A binder for this site on a thioredoxin-related protein from Euryarchaeota faces a problem of mixed chemistry. Serine and threonine hydroxyls, exposed aliphatic side chains and charges of both signs lie close together, mostly on loops, and any polar group that loses its water on binding needs a new partner. The binder is a nanobody, numbered sequentially along its chain, as is the target. All structures and changes in binding described here are computed, and none is measured.

Target sequence: MAQDVLVDISDSDWEPMVERNEKPVFVMFYSPSCTHCIRIMPSIEELARDFGTEIAFVKLNLIRFDYIGERYGVMATPTFIYFCGGKPVQTRVGAVFPAMLRKMVEDMVIHGEECRLASSDWKYKITGYG

Starting nanobody, the initial lead: EVQLVESGGGLVQPGGSLRLSCAASGYSLSGYAMGWYRQAPGKGREFVAAISRSGKPEYADSVKGRFTISRDNSKNTVYLQMNSLRAEDTAVYYCAAFVDDFELLFYWGQGTQVTVSS

Co-folded model of the target and the binder:
Amino acid sequence: MAQDVLVDISDSDWEPMVERNEKPVFVMFYSPSCTHCIRIMPSIEELARDFGTEIAFVKLNLIRFDYIGERYGVMATPTFIYFCGGKPVQTRVGAVFPAMLRKMVEDMVIHGEECRLASSDWKYKITGYG
Amino acid sequence: EVQLVESGGGLVQPGGSLRLSCAASGYSLSGYAMGWYRQAPGKGREFVAAISRSGKPEYADSVKGRFTISRDNSKNTVYLQMNSLRAEDTAVYYCAAFVDDFELLFYWGQGTQVTVSS
């Protein structure tokens, strides 16, 4: 399953691949026609190759699976949410620079175990208002 | 602000065809991607088809080969041609317009009922 690639998932994949994944999960919420999504995609694919053994990388098409985006308050594409122990921990919205995303992923690797343990003890709030 | 109106629903026998239309008033649809979604009683909303601003379509697996989405920007209208209809296609069909360049915004129509029954 974790093959160092960015996996395009469906609603049936959400629970097993995001909510019940033992690894930290980086989720890109996207739309196929979104210009910023198209521009950043190669950078996300590179991150998946570089960090895919430590972090699961997935993307979710919000045109197909709009209700999942609604569940997490996603109101823009692209939106990147880091999941730890099935809980959203950190969110980045919009056309961020690739270097910022790399830093986020590096922090996920460094602090992923701590975040997983902490998320079971306190409810980390993510600003994903809708 | 954005008002979408669906039409063309109705009662049809299995194997039959219907063409749904979705028109907007007050603004041009040419700047929006468009989609069709459906909701059967007791079920959640399901994606059916979408068409990009440039006319590139996408379909749910359950409708590929039977349904065709198209747009006519000169008439400010999007269509869903539904062929080879089955009982499981019975649902309220909703048109949606959406923008995904900076903000992800969906504007929904009121829905039109499609009933497939013998």
């Amino acid at each position: 399953m974790a093959q160092d690639v960015l996996v395009d998932i469906s609603d049936s994949d959400w629970e097993p691949m995001v909510e019940r994944n033992e690894k930290p999960v980086f989720v890109m919420f996207y739309s196929p026609s979104c210009t910023h999504c198209i521009r950043i995609m190669p950078s996300i694919e590179e991150l998946a190759r570089d960090f895919g053994t430590e972090i699961a990388f997935v993307k979710l098409n919000l045109i197909r699976f709009d209700y999942i985006g609604e569940r997490y308050g996603v109101m823009a594409t692209p939106t990147f949410i880091y999941f730890c122990g099935g809980k959203p921990v950190q969110t980045r919205v919009g056309a961020v620079f690739p270097a910022m995303l790399r830093k986020m992923v590096e922090d996920m690797v460094i602090h992923g175990e701590e975040c997983r343990l902490a998320s079971s003890d306190w409810k980390y709030k993510i600003t994903g208002y809708g | 602000e954005v008002q979408l109106v669906e039409s063309g629903g109705g009662l049809v026998q299995p194997g039959g065809s219907l063409r749904l239309s979705c028109a907007a008033s007050g603004y041009s649809l040419s700047g929006y991607a468009m989609g069709w979604y459906r909701q059967a009683p007791g079920k959640g909303r399901e994606f059916v088809a979408a068409i990009s601003r440039s006319g590139k379509p996408e379909y749910a697996d359950s409708v590929k080969g039977r349904f065709t989405i198209s747009r006519d920007n000169s008439k400010n209208t999007v269509y869903l041609q539904m062929n080879s209809l089955r009982a499981e296609d019975t649902a309220v069909y909703y048109c949606a317009a959406f923008v995904d360049d900076f903000e992800l915004l969906f504007y929904w129509g009121q829905g039109t009922q499609v009933t497939v029954s013998s």

The first candidate changes the binder's phenylalanine 98 to glycine and aspartate 100 to proline, which seems, in the prediction, to hurt binding severely. In the current lead, these CDR3 residues meet different parts of the target: Phe98 rests against Ile63, while Asp100 hydrogen-bonds to Ser31 and Ser33 and, through its backbone, to Thr77. The candidate cannot be placed reliably. Losing the ring, losing the carboxylate and altering the loop's flexibility could each contribute.

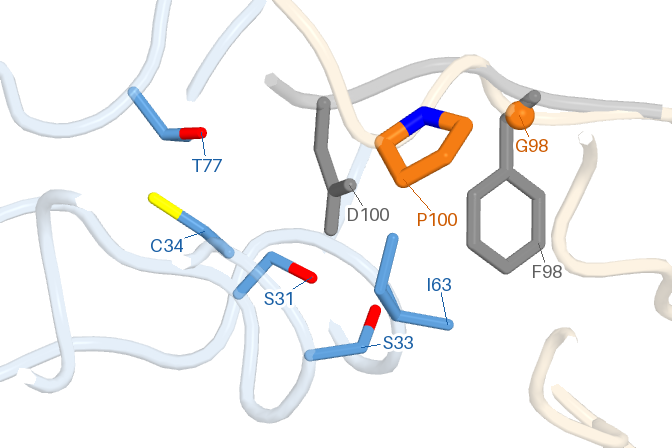
Phenylalanine 98 to glycine and aspartate 100 to proline, overlaid on the earlier pose near target Ser31, Ser33, Ile63 and Thr77, with old side chains gray, new ones orange and target residues blue. Here and below, any dashes link polar atoms that lie close in one sampled model; the description keeps to bonds found in a majority of the models.

After glutamate 58 to tyrosine in CDR2, the modelled interface is plausibly much less stable. Glu58 forms a salt bridge with the target's Arg64, lies against that side chain and hydrogen-bonds to Asn61. No dependable pose emerges with tyrosine, which is bulkier and uncharged and probably cannot replace the ion pair.

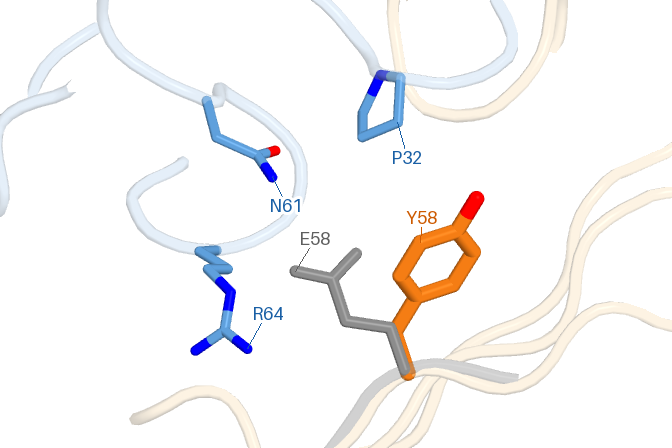
Glutamate 58 to tyrosine, overlaid on the earlier pose beside target Pro32, Asn61 and Arg64.

Aspartate 100 to isoleucine, made alone, is predicted to weaken binding to the target, and the pose becomes uncertain. A hydrocarbon side chain cannot accept hydrogen bonds from the target's Ser31 and Ser33, so it would likely cover their hydroxyls without compensation.

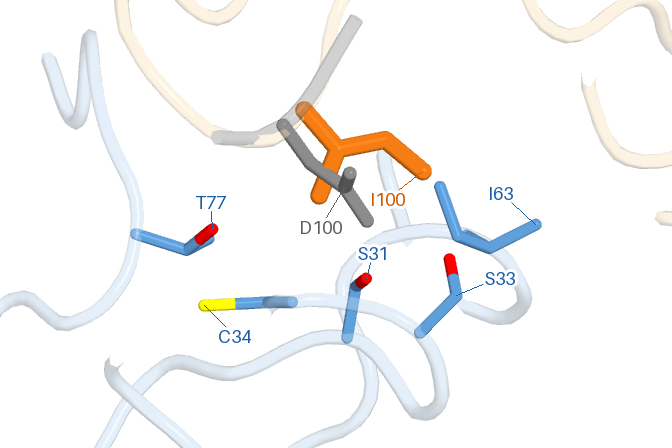
Aspartate 100 to isoleucine, with target Ser31, Ser33, Ile63 and Thr77.

With glutamate 58 to isoleucine and aspartate 100 to valine, computed binding is far worse than that of the current lead. The carboxylates facing the target's Arg64 and its serines both disappear, and the model settles on no convincing arrangement. The result agrees with the single edits at these positions, although the loss cannot be divided between them.

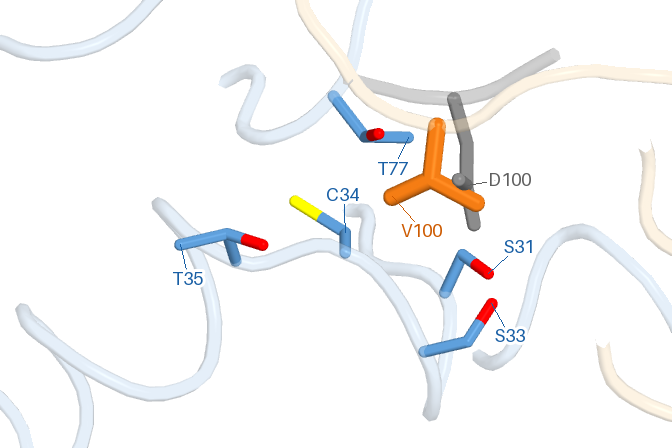
Aspartate 100 to valine, overlaid on the earlier pose near target Ser31, Ser33 and Thr77.

The model says that arginine 53 to threonine with phenylalanine 102 to arginine weakens the interface. The binder's Arg53 has no persistent partner, and Phe102 only grazes the target's Ala76 and Thr77. Such sparse contacts do not explain the loss, and the candidate's own pose is too uncertain to help.

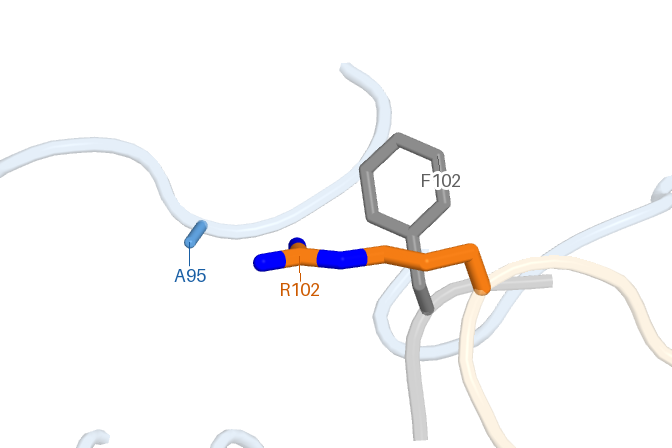
Phenylalanine 102 to arginine, with target Ala95.

With proline 57 to threonine and phenylalanine 102 to glycine, the binder is expected to bind about as before, and the current lead stays. Neither residue at position 57 engages the target consistently, and Gly102 skims the target's Ala76 and Thr77 as the phenylalanine does. The ring therefore appears dispensable, so its removal alone is unlikely to explain the preceding result.

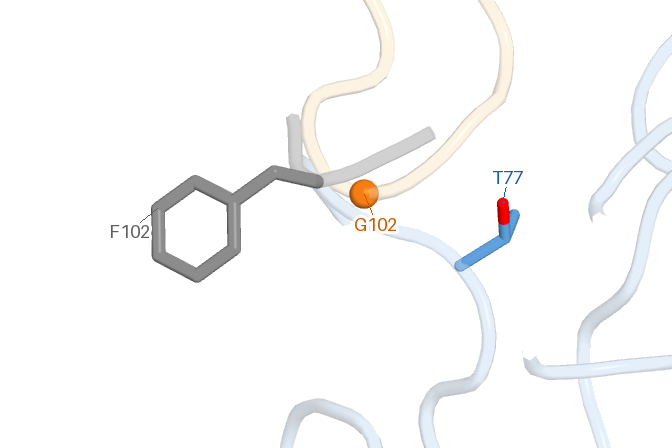
Phenylalanine 102 to glycine, beside target Thr77.

Phenylalanine 98 to leucine with aspartate 100 to glycine seems to hurt predicted binding. Leucine is still hydrophobic but offers the target's Ile63 a smaller, differently shaped surface, and glycine has no side chain for Ser31 and Ser33. With no trustworthy pose, either edit could be responsible.

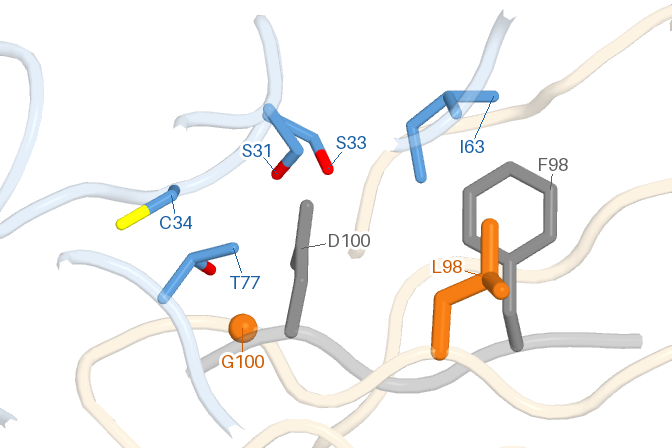
Phenylalanine 98 to leucine and aspartate 100 to glycine, with target Ser31, Ser33, Ile63 and Thr77.

After aspartate 100 to leucine and aspartate 101 to leucine, the computed interface is plausibly far less stable. Asp100 gives up its bonding to the target's serines, and Asp101 its faint contact with His36 and Thr77. The binding geometry is unresolved, but adjacent leucines are presumably a poor match for so polar a surface.

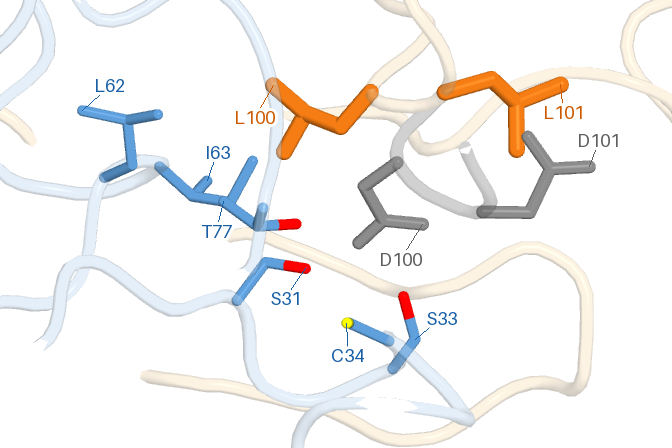
Aspartate 100 to leucine and aspartate 101 to leucine, with target Ser31, Ser33, Leu62, Ile63 and Thr77.

Glutamate 103 to glutamine with phenylalanine 106 to arginine weakens modelled binding, again leaving the pose in doubt. Glu103 merely brushes the target's Met75 and Ala76, whereas Phe106 sits against Ile63. Putting a charge beside that aliphatic side chain is the likelier cost, though the edits are not tested separately.

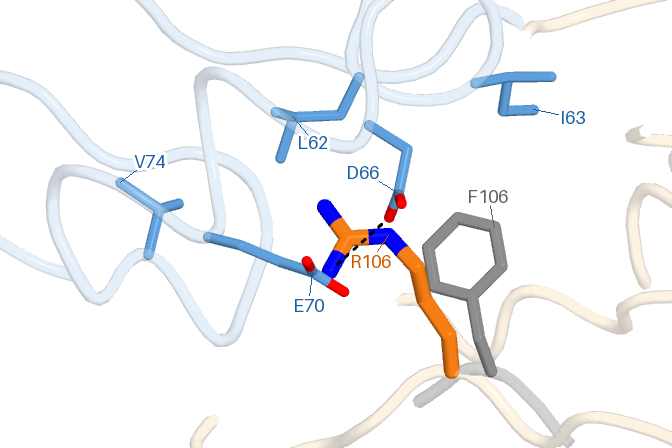
Phenylalanine 106 to arginine, with target Leu62, Ile63, Asp66 and Glu70.

With serine 52 to tyrosine and leucine 104 to isoleucine, predicted binding is better than that of the current lead. Ser52 in CDR2 makes no lasting contact, but the tyrosine reaches the target's Pro32, Ser33 and Ile63. Ile104 keeps leucine's contact with Leu62 and its main-chain hydrogen bond with Met75, and also fits against Met75 and Ala76. Both edits extend the packing, so either or both may supply the gain. This candidate becomes the current lead.

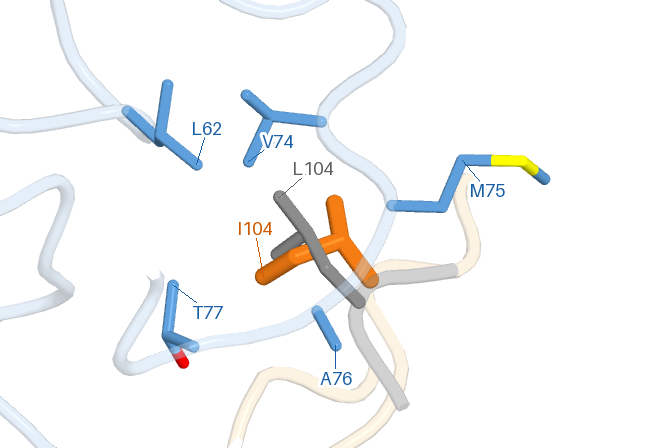
Leucine 104 to isoleucine, with target Leu62, Met75, Ala76 and Thr77.

The model says that alanine 33 to glycine with tyrosine 59 to leucine greatly strengthens the interface. The binder's position 33, in CDR1, has no regular contact before or after. Tyr59 hydrogen-bonds through its backbone to the target's Arg64, which Leu59 scarcely reaches. Elsewhere, the binder's Phe106 regains its packing against Ile63. The local contacts do not account for so large a gain, which may reflect a shift in how the loops sit. Both edits are carried forward.

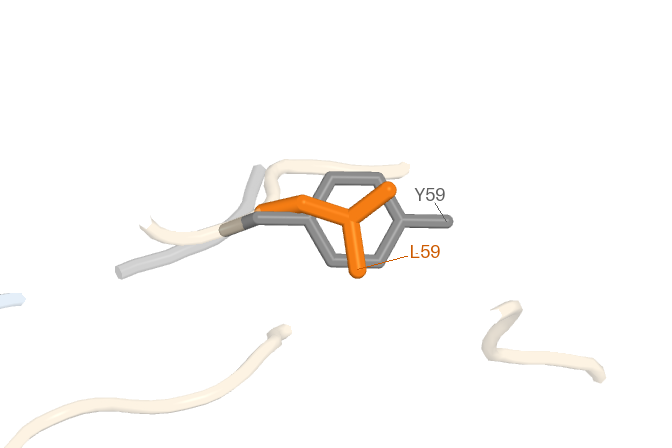
Tyrosine 59 to leucine, with no target residue near enough to be drawn.

With phenylalanine 106 to tyrosine, the model suggests the binder may well bind less avidly. Phe106 now lies against the target's Ile63 and Asp66, whereas Tyr106 makes only glancing contact with these and Leu62. The binder's Ile104 also loses its packing on Leu62, although Tyr52 gains a hydrogen bond to the target's Asn61. The added hydroxyl seems to unseat the ring and disturb its neighbor, so the phenylalanine stays.

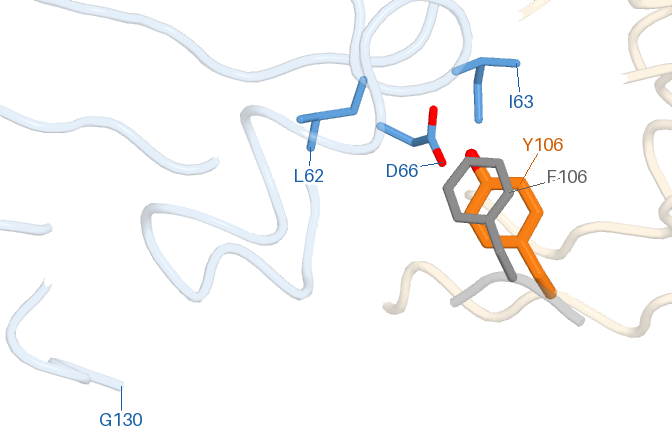
Phenylalanine 106 to tyrosine, with target Leu62, Ile63 and Asp66.

Leucine 105 to arginine seems to help binding in the prediction, and it joins the current lead. Neither side chain holds a steady contact with the target, so no direct interaction explains the gain. Arginine may suit a solvent-facing position better or offset the acidic residues of CDR3, but both ideas are conjecture.

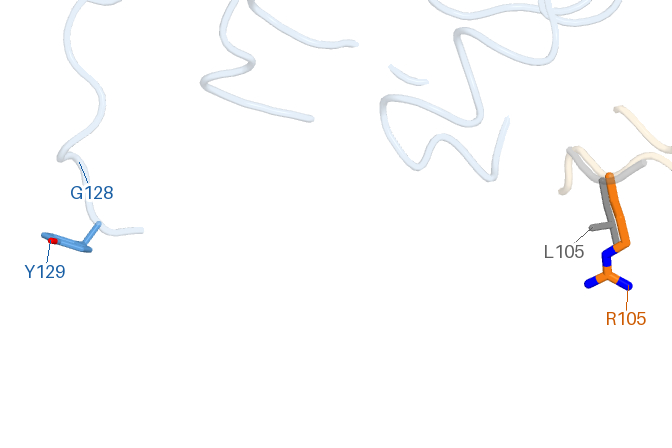
Leucine 105 to arginine, with target Gly128 and Tyr129.

After aspartate 100 to glycine and phenylalanine 102 to tyrosine, the predicted interface is plausibly less stable. Gly100 hydrogen-bonds through its backbone to the target's Ser31 and Thr77, but the bond to Ser33 and the packing on Ser31 and Ile63 are gone. The binder's Glu58 also loses its bond to Asn61. Tyr102 preserves the main-chain bond that Phe102 now makes with Thr77, which points to position 100 as the more probable cause, without isolating it.

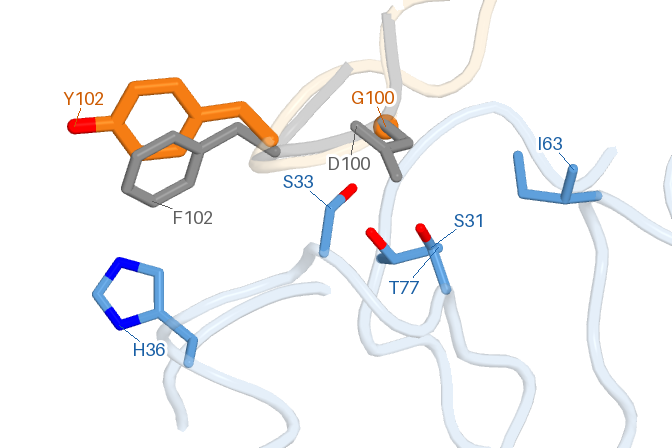
Aspartate 100 to glycine and phenylalanine 102 to tyrosine, with target Ser31, Ser33, His36, Ile63 and Thr77.

Aspartate 100 to glutamate weakens computed binding, although the charge is conserved. Glu100 still hydrogen-bonds to the target's Ser31 and Ser33 and even reaches the Ser33 backbone, but it gives up the packing on Ile63 and its own backbone bond to Thr77. The binder's Tyr52 gains a bond to Asn61, while Trp108 loses contact with Asp66. The extra methylene apparently prevents one residue from serving both the serines and Thr77.

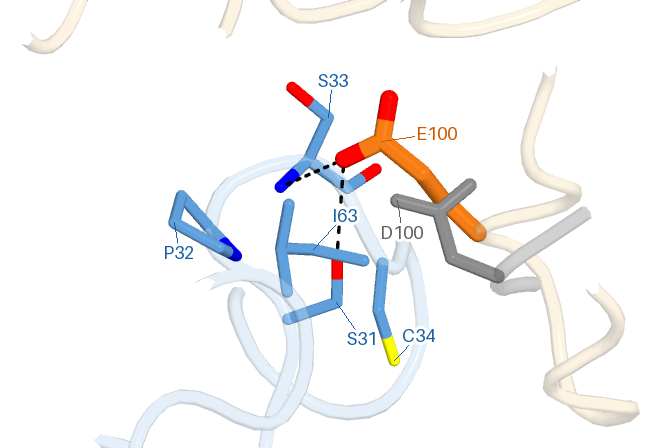
Aspartate 100 to glutamate, with target Ser31, Pro32, Ser33 and Ile63.

The best design overall carries alanine 33 to glycine, serine 52 to tyrosine, tyrosine 59 to leucine, leucine 104 to isoleucine and leucine 105 to arginine. It is predicted to bind far better than the starting nanobody, and its interface is modelled with confidence.

Final sequence: EVQLVESGGGLVQPGGSLRLSCAASGYSLSGYGMGWYRQAPGKGREFVAAIYRSGKPELADSVKGRFTISRDNSKNTVYLQMNSLRAEDTAVYYCAAFVDDFEIRFYWGQGTQVTVSS

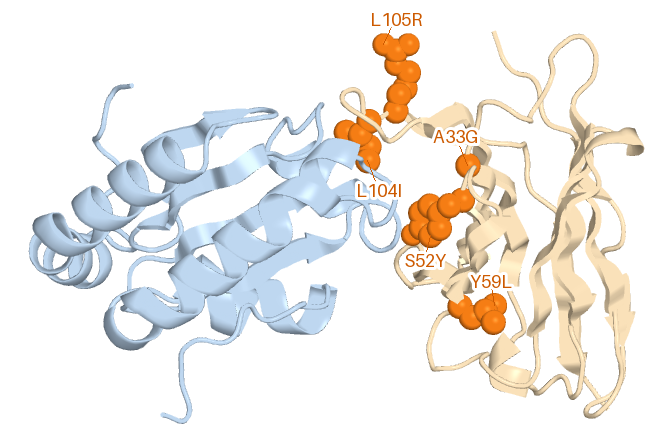
The whole final complex, with the target pale blue, the binder pale orange and side chains that differ from the start shown as orange spheres.

The predictions favor a binder that surrounds the target's Ile63 with aromatic rings, here Phe47, Tyr52, Phe98 and Phe106, while Tyr37 hydrogen-bonds to its backbone. Beside these, a branched aliphatic residue at binder position 104 covers the target's Leu62, Met75 and Ala76. Main-chain bonds from positions 102 and 104 reach Thr77 and Met75, and the ring at 102 appears optional.

On the polar side, the predictions favor a short carboxylate at binder position 100 for the target's Ser31 and Ser33, and glutamate at 58 for Arg64 and Asn61. The binder's Asp101 bonds to Thr35, and its framework Arg45 and Trp108 meet Asp66, though their individual worth is untested. Gly33 with Leu59, and Arg105, are favored for reasons the contacts leave open. The edits to avoid, on these predictions, are removing the charge at 58, making position 100 hydrophobic, shorter or longer, and introducing a hydroxyl or probably a charge at 106.